Scientist: The target is UPF0122 protein SAMEA4364220_00652 from Negativicutes, and the binder is a nanobody.

Target sequence: MLEKFLHMSALFDFYGPLLTDKQNRCLQMHLFEDFSLSEISAELGISRQAVYDMLKRSEQLMQQYEDKLGLAARSIKEKKELSSILNDLTQIEQEIHDDRLNNIIERISVLTSDSKEA

Starting design: QVQLVESGGGLVQAGGSLRLSCAASGFTDDPYAMAWFRRAPGKEREFVAAIDLSGGSTYYADSVKGRFTISRDHAKNTVSLQMNSLRPEDTAVYYCAASTIYIHHISDKDEYAYWGQGTRVTVSA

A model of the two together, with the target as the first chain:
């Protein structure tokens, strides 16, 4: 459940803007606002079956984009490696106490944070 | 076209056992989840059990936990519900359900798009 949510969230971060406005809003309500299919149906004024079909198509499109582009997988791998480097640099900084190293640590921390999405 | 076919329902004495089966066909993508719901006369459908087909995790309503077991059969997209220690309150039409999209709440009937026609289970006192 959590693992599937994180996967869909990562796909939406990269490929959500490539979906139609309706698809994007439908996915946002379902993934992030915890709307049920019936609640989305009422909100958008379409049948529950149409909501289901839209979600299914949207999930399939995002997976097709990821199959070709691999942006979500690459981002996860890069953030994992940068986090490992940051941990190593932090350990070295605790021994050396060099202001230049502190600055490098801060610069890498910015690259691995999610602040750009806020 | 997608079909879910339940089988194995019938009449059984209280304390007895019954095994339901659900065969799914016509899916272009494998389902993420399959579940059993039931409806007693005059009541809404209620959750019984579900299995997450990607991870194999199983989920049960409190009223059946320890008595019912959901499992995946070797046949593709086929699930079974072993029902032991049956009680008269288990009397209902049992429905198989499936979803091919992400599900937030595996026990919420609104999250499932595909439904079988149901199989009747009657438990006599």
């Amino acid at each position: 459940m959590l693992e599937k949510f994180l996967h869909m969230s990562a796909l939406f971060d990269f490929y959500g803007p490539l979906l139609t406005d309706k698809q994007n809003r439908c996915l946002q309500m379902h993934l992030f606002e915890d709307f049920s299919l019936s609640e989305i149906s009422a909100e958008l004024g379409i049948s529950r079956q149409a909501v289901y079909d839209m979600l299914k198509r949207s999930e399939q499109l995002m997976q097709q984009y990821e199959d070709k582009l691999g942006l979500a997988a690459r981002s996860i791998k890069e953030k994992k490696e940068l986090s490992s480097i940051l941990n190593d640099l932090t350990q070295i900084e605790q021994e050396i106490h060099d202001d230049r190293l502190n600055n490098i640590i801060e610069r890498i921390s910015v690259l691995t944070s999610d602040s750009k999405e806020a | 076209q997608v079909q879910l076919v339940e089988s194995g329902g019938g009449l059984v004495q209280a304390g007895g056992s019954l095994r339901l089966s659900c065969a799914a066909s016509g899916f272009t993508d494998d389902p993420y989840a399959m579940a059993w719901f039931r409806r007693a006369p005059g009541k809404e459908r209620e959750f019984v059990a579900a299995i997450d087909l990607s991870g194999g995790s199983t989920y049960y309503a409190d009223s059946v936990k320890g008595r019912f077991t959901i499992s995946r059969d070797h046949a593709k997209n086929t699930v079974s519900l072993q029902m032991n220690s049956l009680r008269p309150e288990d009397t209902a039409v049992y429905y198989c359900a499936a979803s091919t999209i992400y599900i937030h709440h595996i026990s919420d009937k609104d999250e499932y798009a595909y439904w079988g026609q149901g199989t009747r289970v009657t438990v006599s006192a």

How does the nanobody sit?

Colleague: Mostly on its CDR3 loop. Binder Ile101 lies among target Leu37, Tyr52, Leu55, Lys56 and Glu59, while binder Tyr102 rests against target Lys4, Phe5, Met8 and Leu31. Further along, binder Asp110 forms a salt bridge with target Arg48. Numbering runs sequentially along each chain, without an antibody scheme. Every structure and effect on binding here comes from computation, not experiment.

Scientist: What does the binder swap Thr100→Glu do?

Colleague: It gives a predicted gain and becomes the working design. Threonine hydrogen-bonds to target Tyr52 through both backbone and side chain. Glutamate keeps those bonds and also reaches target Lys56, forming a salt bridge. That charge pairing probably outweighs the links that binder Asp52 and Ser54 lose to target Lys4.

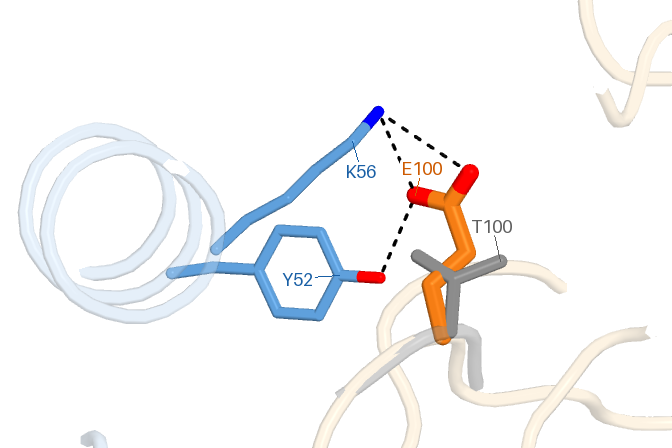
Thr100→Glu, with the old side chain in gray, the new one in orange, and target Tyr52 and Lys56 in blue. In every panel, a dashed line is a polar contact in that particular model; the text follows the consensus of the predictions, so the two can differ.

Scientist: And Ile101→Met next door?

Colleague: That is predicted to weaken binding greatly, so isoleucine stays. It nestles against target Tyr52, Leu55, Lys56 and Glu59, whereas the methionine design cannot be placed reliably. There are no new contacts to compare, but the site may prefer a compact, branched side chain to a longer, flexible one.

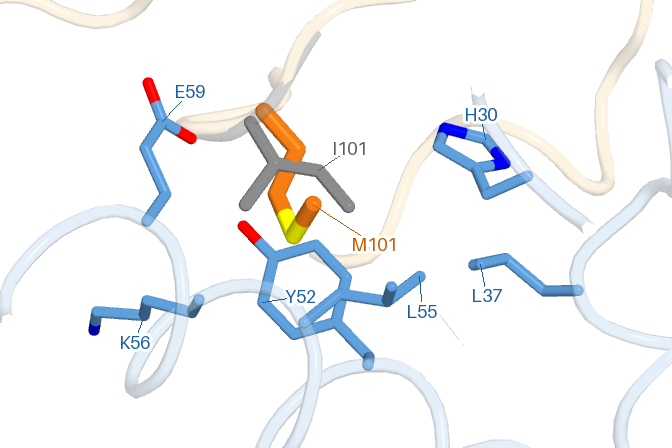
Ile101→Met among target Leu37, Tyr52, Leu55, Lys56 and Glu59.

Scientist: How does Tyr102→Phe fare?

Colleague: Predicted binding is about the same, and the working design keeps tyrosine. Either ring lies against target Lys4, Phe5 and Leu31, with a backbone hydrogen bond to Glu59. Phenylalanine gives up contact with target Met1 and adds a backbone bond to His30. The hydroxyl appears dispensable.

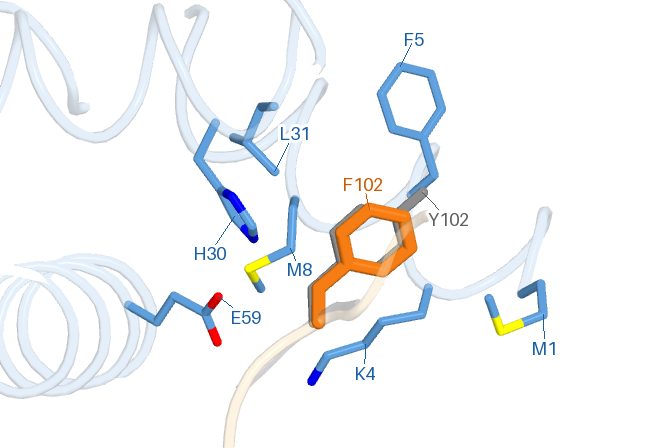
Tyr102→Phe with target Met1, Lys4, Phe5, His30, Leu31 and Glu59.

Scientist: What about Asp110→Thr?

Colleague: A large predicted loss, and the swap is dropped. Aspartate pairs with target Arg48 and hydrogen-bonds to Ser36, Ser38 and the backbone of Leu37 and Ser38. With threonine, no dependable binding arrangement emerges. A neutral hydroxyl presumably cannot replace a carboxylate amid so many hydrogen-bond donors and a positive charge.

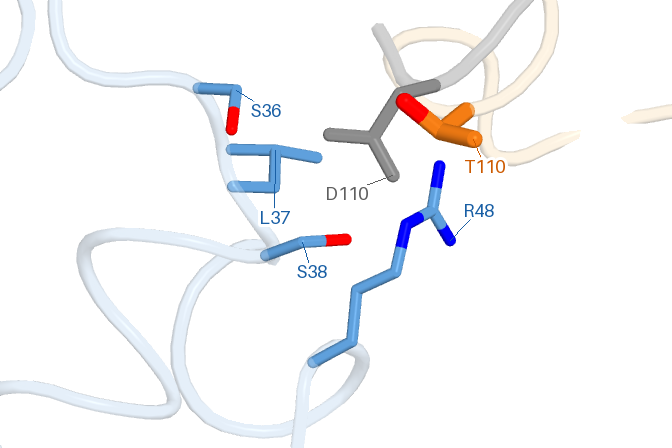
Asp110→Thr beside target Ser36, Leu37, Ser38 and Arg48.

Scientist: What happens with Glu100→Ile?

Colleague: Binding is predicted to weaken, so glutamate remains. Isoleucine touches target Tyr52 and Lys56 and keeps the backbone bond to Tyr52, but forfeits the side-chain hydrogen bond and the salt bridge. Binder Ser99 picks up a bond to Tyr52, apparently too little compensation. This suggests that nonpolar contact alone serves the spot less well.

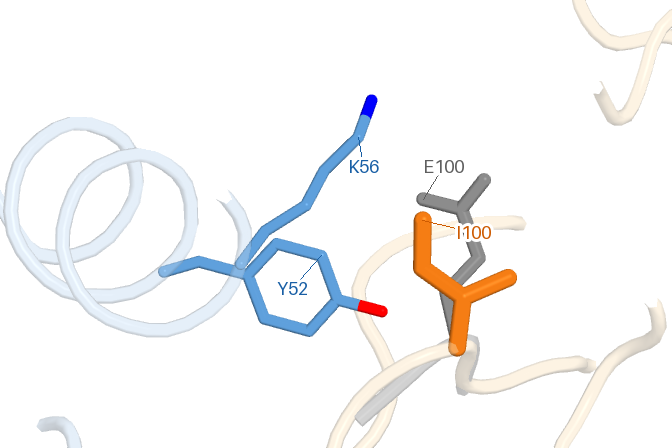
Glu100→Ile next to target Tyr52 and Lys56.

Scientist: And Ser99→Thr?

Colleague: It brings a large predicted gain and joins the working design. Both residues only graze target Tyr52, so the contacts don't explain it. Threonine's extra methyl group might steady the loop, but that is conjecture.

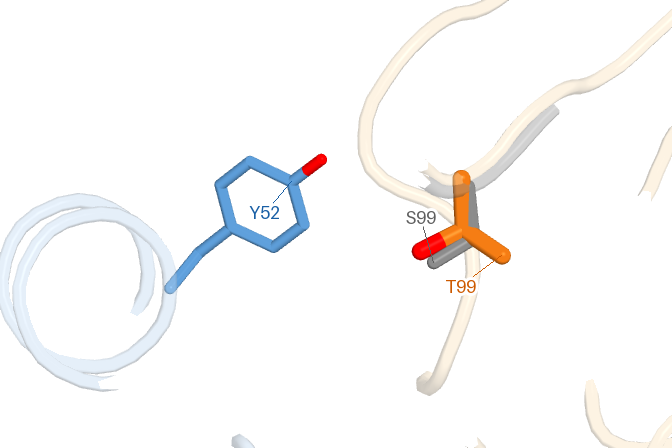
Ser99→Thr near target Tyr52.

Scientist: What comes of the paired swaps Tyr32→Trp/Tyr114→Phe?

Colleague: Together they are predicted to weaken binding, and neither is kept. Binder position 32, in CDR1, still leans on target Lys4, and position 114 still meets target Tyr52. Binder Asp29 even gains a hydrogen bond to target Gln60. The contacts offer no clear cause, and neither swap can be singled out.

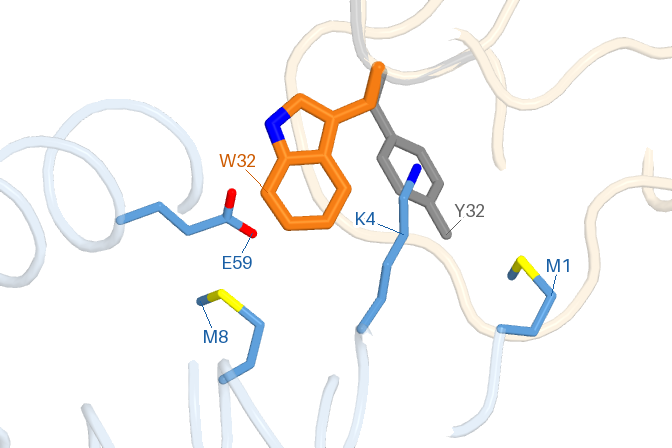
Tyr32→Trp with target Met1, Lys4, Met8 and Glu59.

Scientist: How about Ile101→Tyr/His105→Asn?

Colleague: The predicted loss is large, so the working design stands. Beforehand, Ile101 fits against the target helix carrying Tyr52 and Leu55, and binder His105 touches and hydrogen-bonds to target Asp34. Afterward, the binder's placement is too uncertain to read. A bulky tyrosine may crowd the site, which would agree with the methionine result, though the asparagine could also contribute.

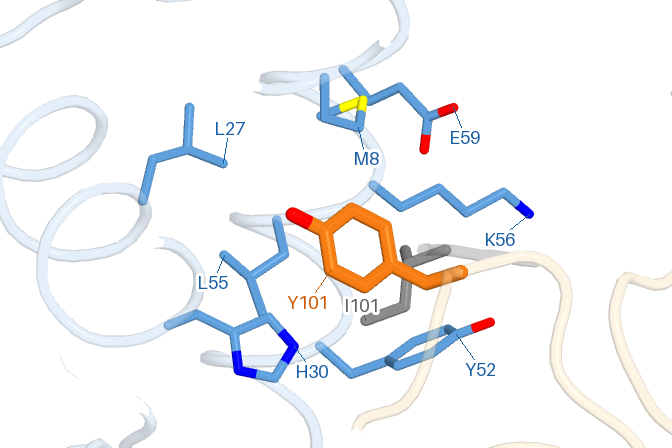
Ile101→Tyr among target His30, Tyr52, Leu55, Lys56 and Glu59.

Scientist: What does Tyr102→Phe/Ile103→Thr give?

Colleague: This design is predicted to strengthen binding, and both swaps carry forward. Phe102 keeps tyrosine's contacts with target Lys4, Phe5, Met8, Leu31 and Glu59, adding Met1 and a backbone bond to His30. Binder position 103 only brushes Met1 and His30 either way. Elsewhere, binder Asp52 and His105 gain bonds to the target backbone and Ile101 reaches target Leu37, while binder Asp110 loses its bonds to target Ser36 and Leu37. Phenylalanine alone makes little difference in the earlier design, so Thr103 or the combination may matter, but that comparison lacks Thr99.

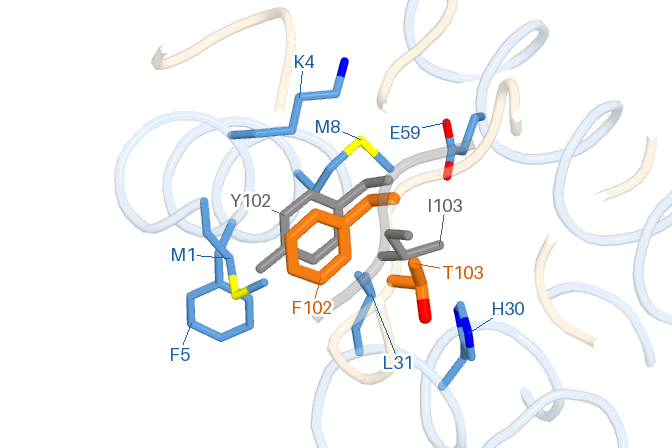
Tyr102→Phe/Ile103→Thr with target Met1, Lys4, Phe5, Met8, His30 and Leu31.

Scientist: And Glu100→Asp/Glu111→Lys?

Colleague: Predicted binding falls sharply, and both glutamates stay. Asp100 retains the same kinds of contact with target Tyr52 and Lys56, salt bridge included. Lys111 still bonds to target His30, but leaves Ser36 and trades a bond to the backbone of Leu37 for one to that of Phe35. Binder contacts with target Met1, Lys4 and Glu59 also thin out. A positive charge may be unwelcome in the region of target Arg48, although the shorter acid at 100 could share the blame.

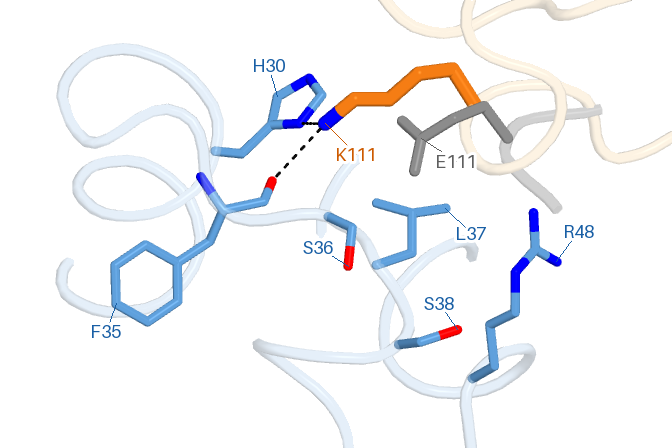
Glu111→Lys beside target His30, Phe35, Ser36, Leu37 and Arg48.

Scientist: What about Glu100→Gly/Glu111→Asp at the same positions?

Colleague: Another large predicted loss, so this pair is discarded too. Glycine makes backbone bonds to target Tyr52 and Lys56 but has no side chain for the salt bridge. Asp111 holds on to target Leu37 yet no longer reaches His30 or Ser36. Lost charge at 100, a floppier loop and shorter reach at 111 are all plausible causes that this design cannot separate.

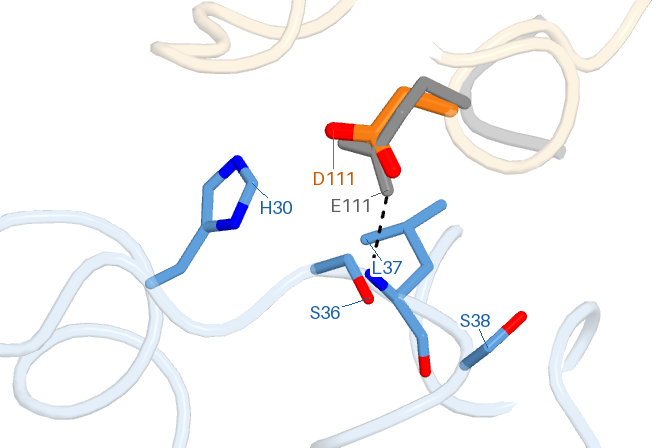
Glu111→Asp beside target His30, Ser36, Leu37 and Ser38.

Scientist: How does Thr99→Ala/Thr103→Ile turn out?

Colleague: It is predicted to weaken binding severely, and the working design keeps both threonines. They hardly meet the target, with 99 skimming Tyr52 and 103 skimming Met1 and His30, yet without them the complex has no trustworthy arrangement. They may help shape the loop. Earlier designs accommodate Ile103, which casts suspicion on the alanine without isolating it.

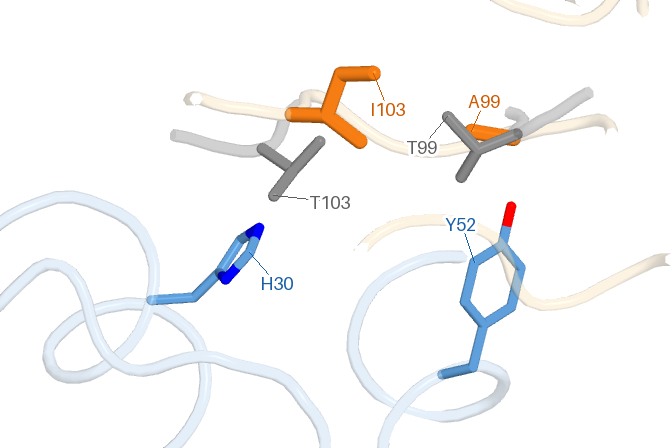
Thr99→Ala/Thr103→Ile near target His30 and Tyr52.

Scientist: What is the effect of Phe102→Lys?

Colleague: A steep predicted loss, so phenylalanine stays. Lysine preserves the backbone bonds to target His30 and Glu59 and still touches Met8 and Leu31, but loses Met1, Lys4 and Phe5. Binder Tyr32, Asp52 and Tyr59 also let go of that end of the target. This largely nonpolar patch seems to suit a ring, and target Lys4 may repel another positive charge.

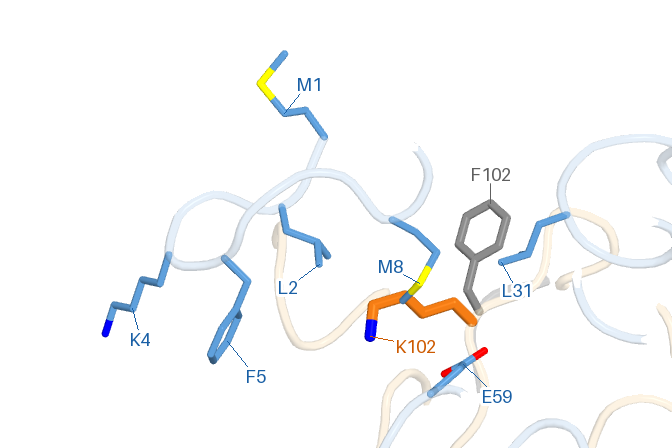
Phe102→Lys among target Met1, Lys4, Phe5, Met8 and Leu31.

Scientist: And Asp29→Phe, over in CDR1?

Colleague: Predicted binding is essentially unchanged, and the swap is not adopted. In the working design, aspartate has no consistent partner on the target. Phenylalanine rests against target Gln60, but touching that polar side chain apparently adds little.

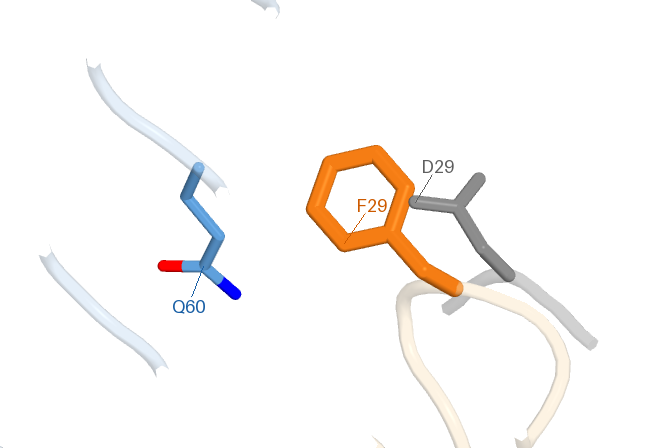
Asp29→Phe near target Gln60.

Scientist: What does His104→Arg do in CDR3?

Colleague: The prediction stays about level, so histidine remains. It lies against target Phe5 and Leu31 and hydrogen-bonds to the backbone of Leu31. Arginine keeps that bond and the Phe5 contact, giving up only the close fit against Leu31.

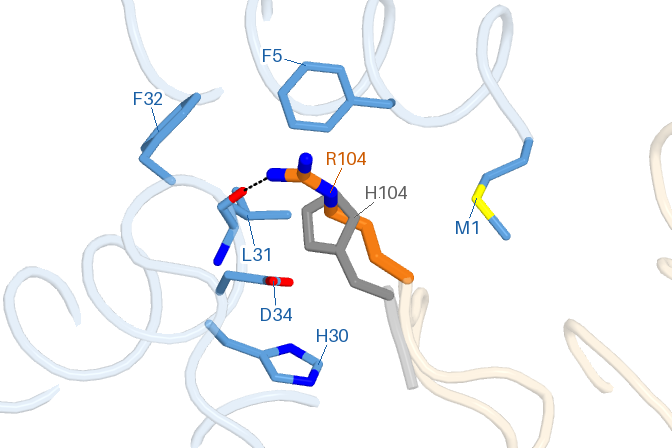
His104→Arg with target Phe5, His30, Leu31 and Phe32.

Scientist: And His104→Ile?

Colleague: Again there is no appreciable predicted change, and the working design is unaltered. Isoleucine loses histidine's contacts with target Phe5 and Leu31, including the hydrogen bond, and touches Met1 instead. Since such different side chains fare alike, that bond is probably not essential.

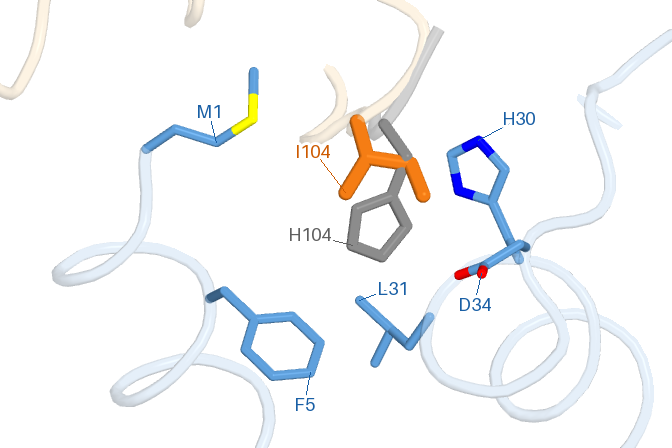
His104→Ile with target Met1, Phe5 and Leu31.

Scientist: Which design comes out best overall?

Colleague: The one carrying Ser99→Thr/Thr100→Glu/Tyr102→Phe/Ile103→Thr. It shows a large predicted gain over the start, with moderate confidence in its modelled interface.

Final design: QVQLVESGGGLVQAGGSLRLSCAASGFTDDPYAMAWFRRAPGKEREFVAAIDLSGGSTYYADSVKGRFTISRDHAKNTVSLQMNSLRPEDTAVYYCAATEIFTHHISDKDEYAYWGQGTRVTVSA

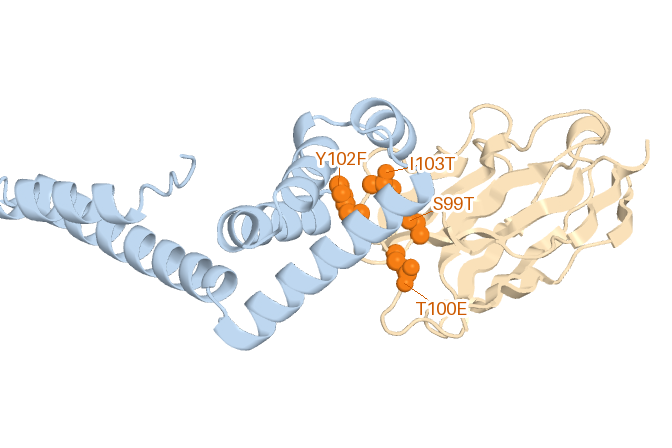
The whole final complex, with the target in pale blue, the binder in pale orange, and side chains that differ from the start as orange spheres.

Scientist: So what does this target want from a binder?

Colleague: The predictions favor a CDR3 with a nonpolar center flanked by acids. The center is a compact, branched Ile101 against target Leu37, Tyr52 and Leu55, with an aromatic ring at binder position 102 against target Phe5, Met8 and Leu31. Among the acids, Glu100 pairs with target Lys56, Asp110 pairs with target Arg48, and Glu111 reaches target His30 and the Leu37 backbone, though the evidence for 111 comes only from paired swaps. Threonine is favored at binder position 99, and less certainly at 103, despite scant contact, while positions 29 and 104 tolerate the alternatives tried.

The predictions argue against removing the negative charge at 100 or 110, or putting methionine at 101 or lysine at 102. More tentatively, they also disfavor alanine at 99, a bulky ring at 101, and a shorter or positively charged side chain at 111.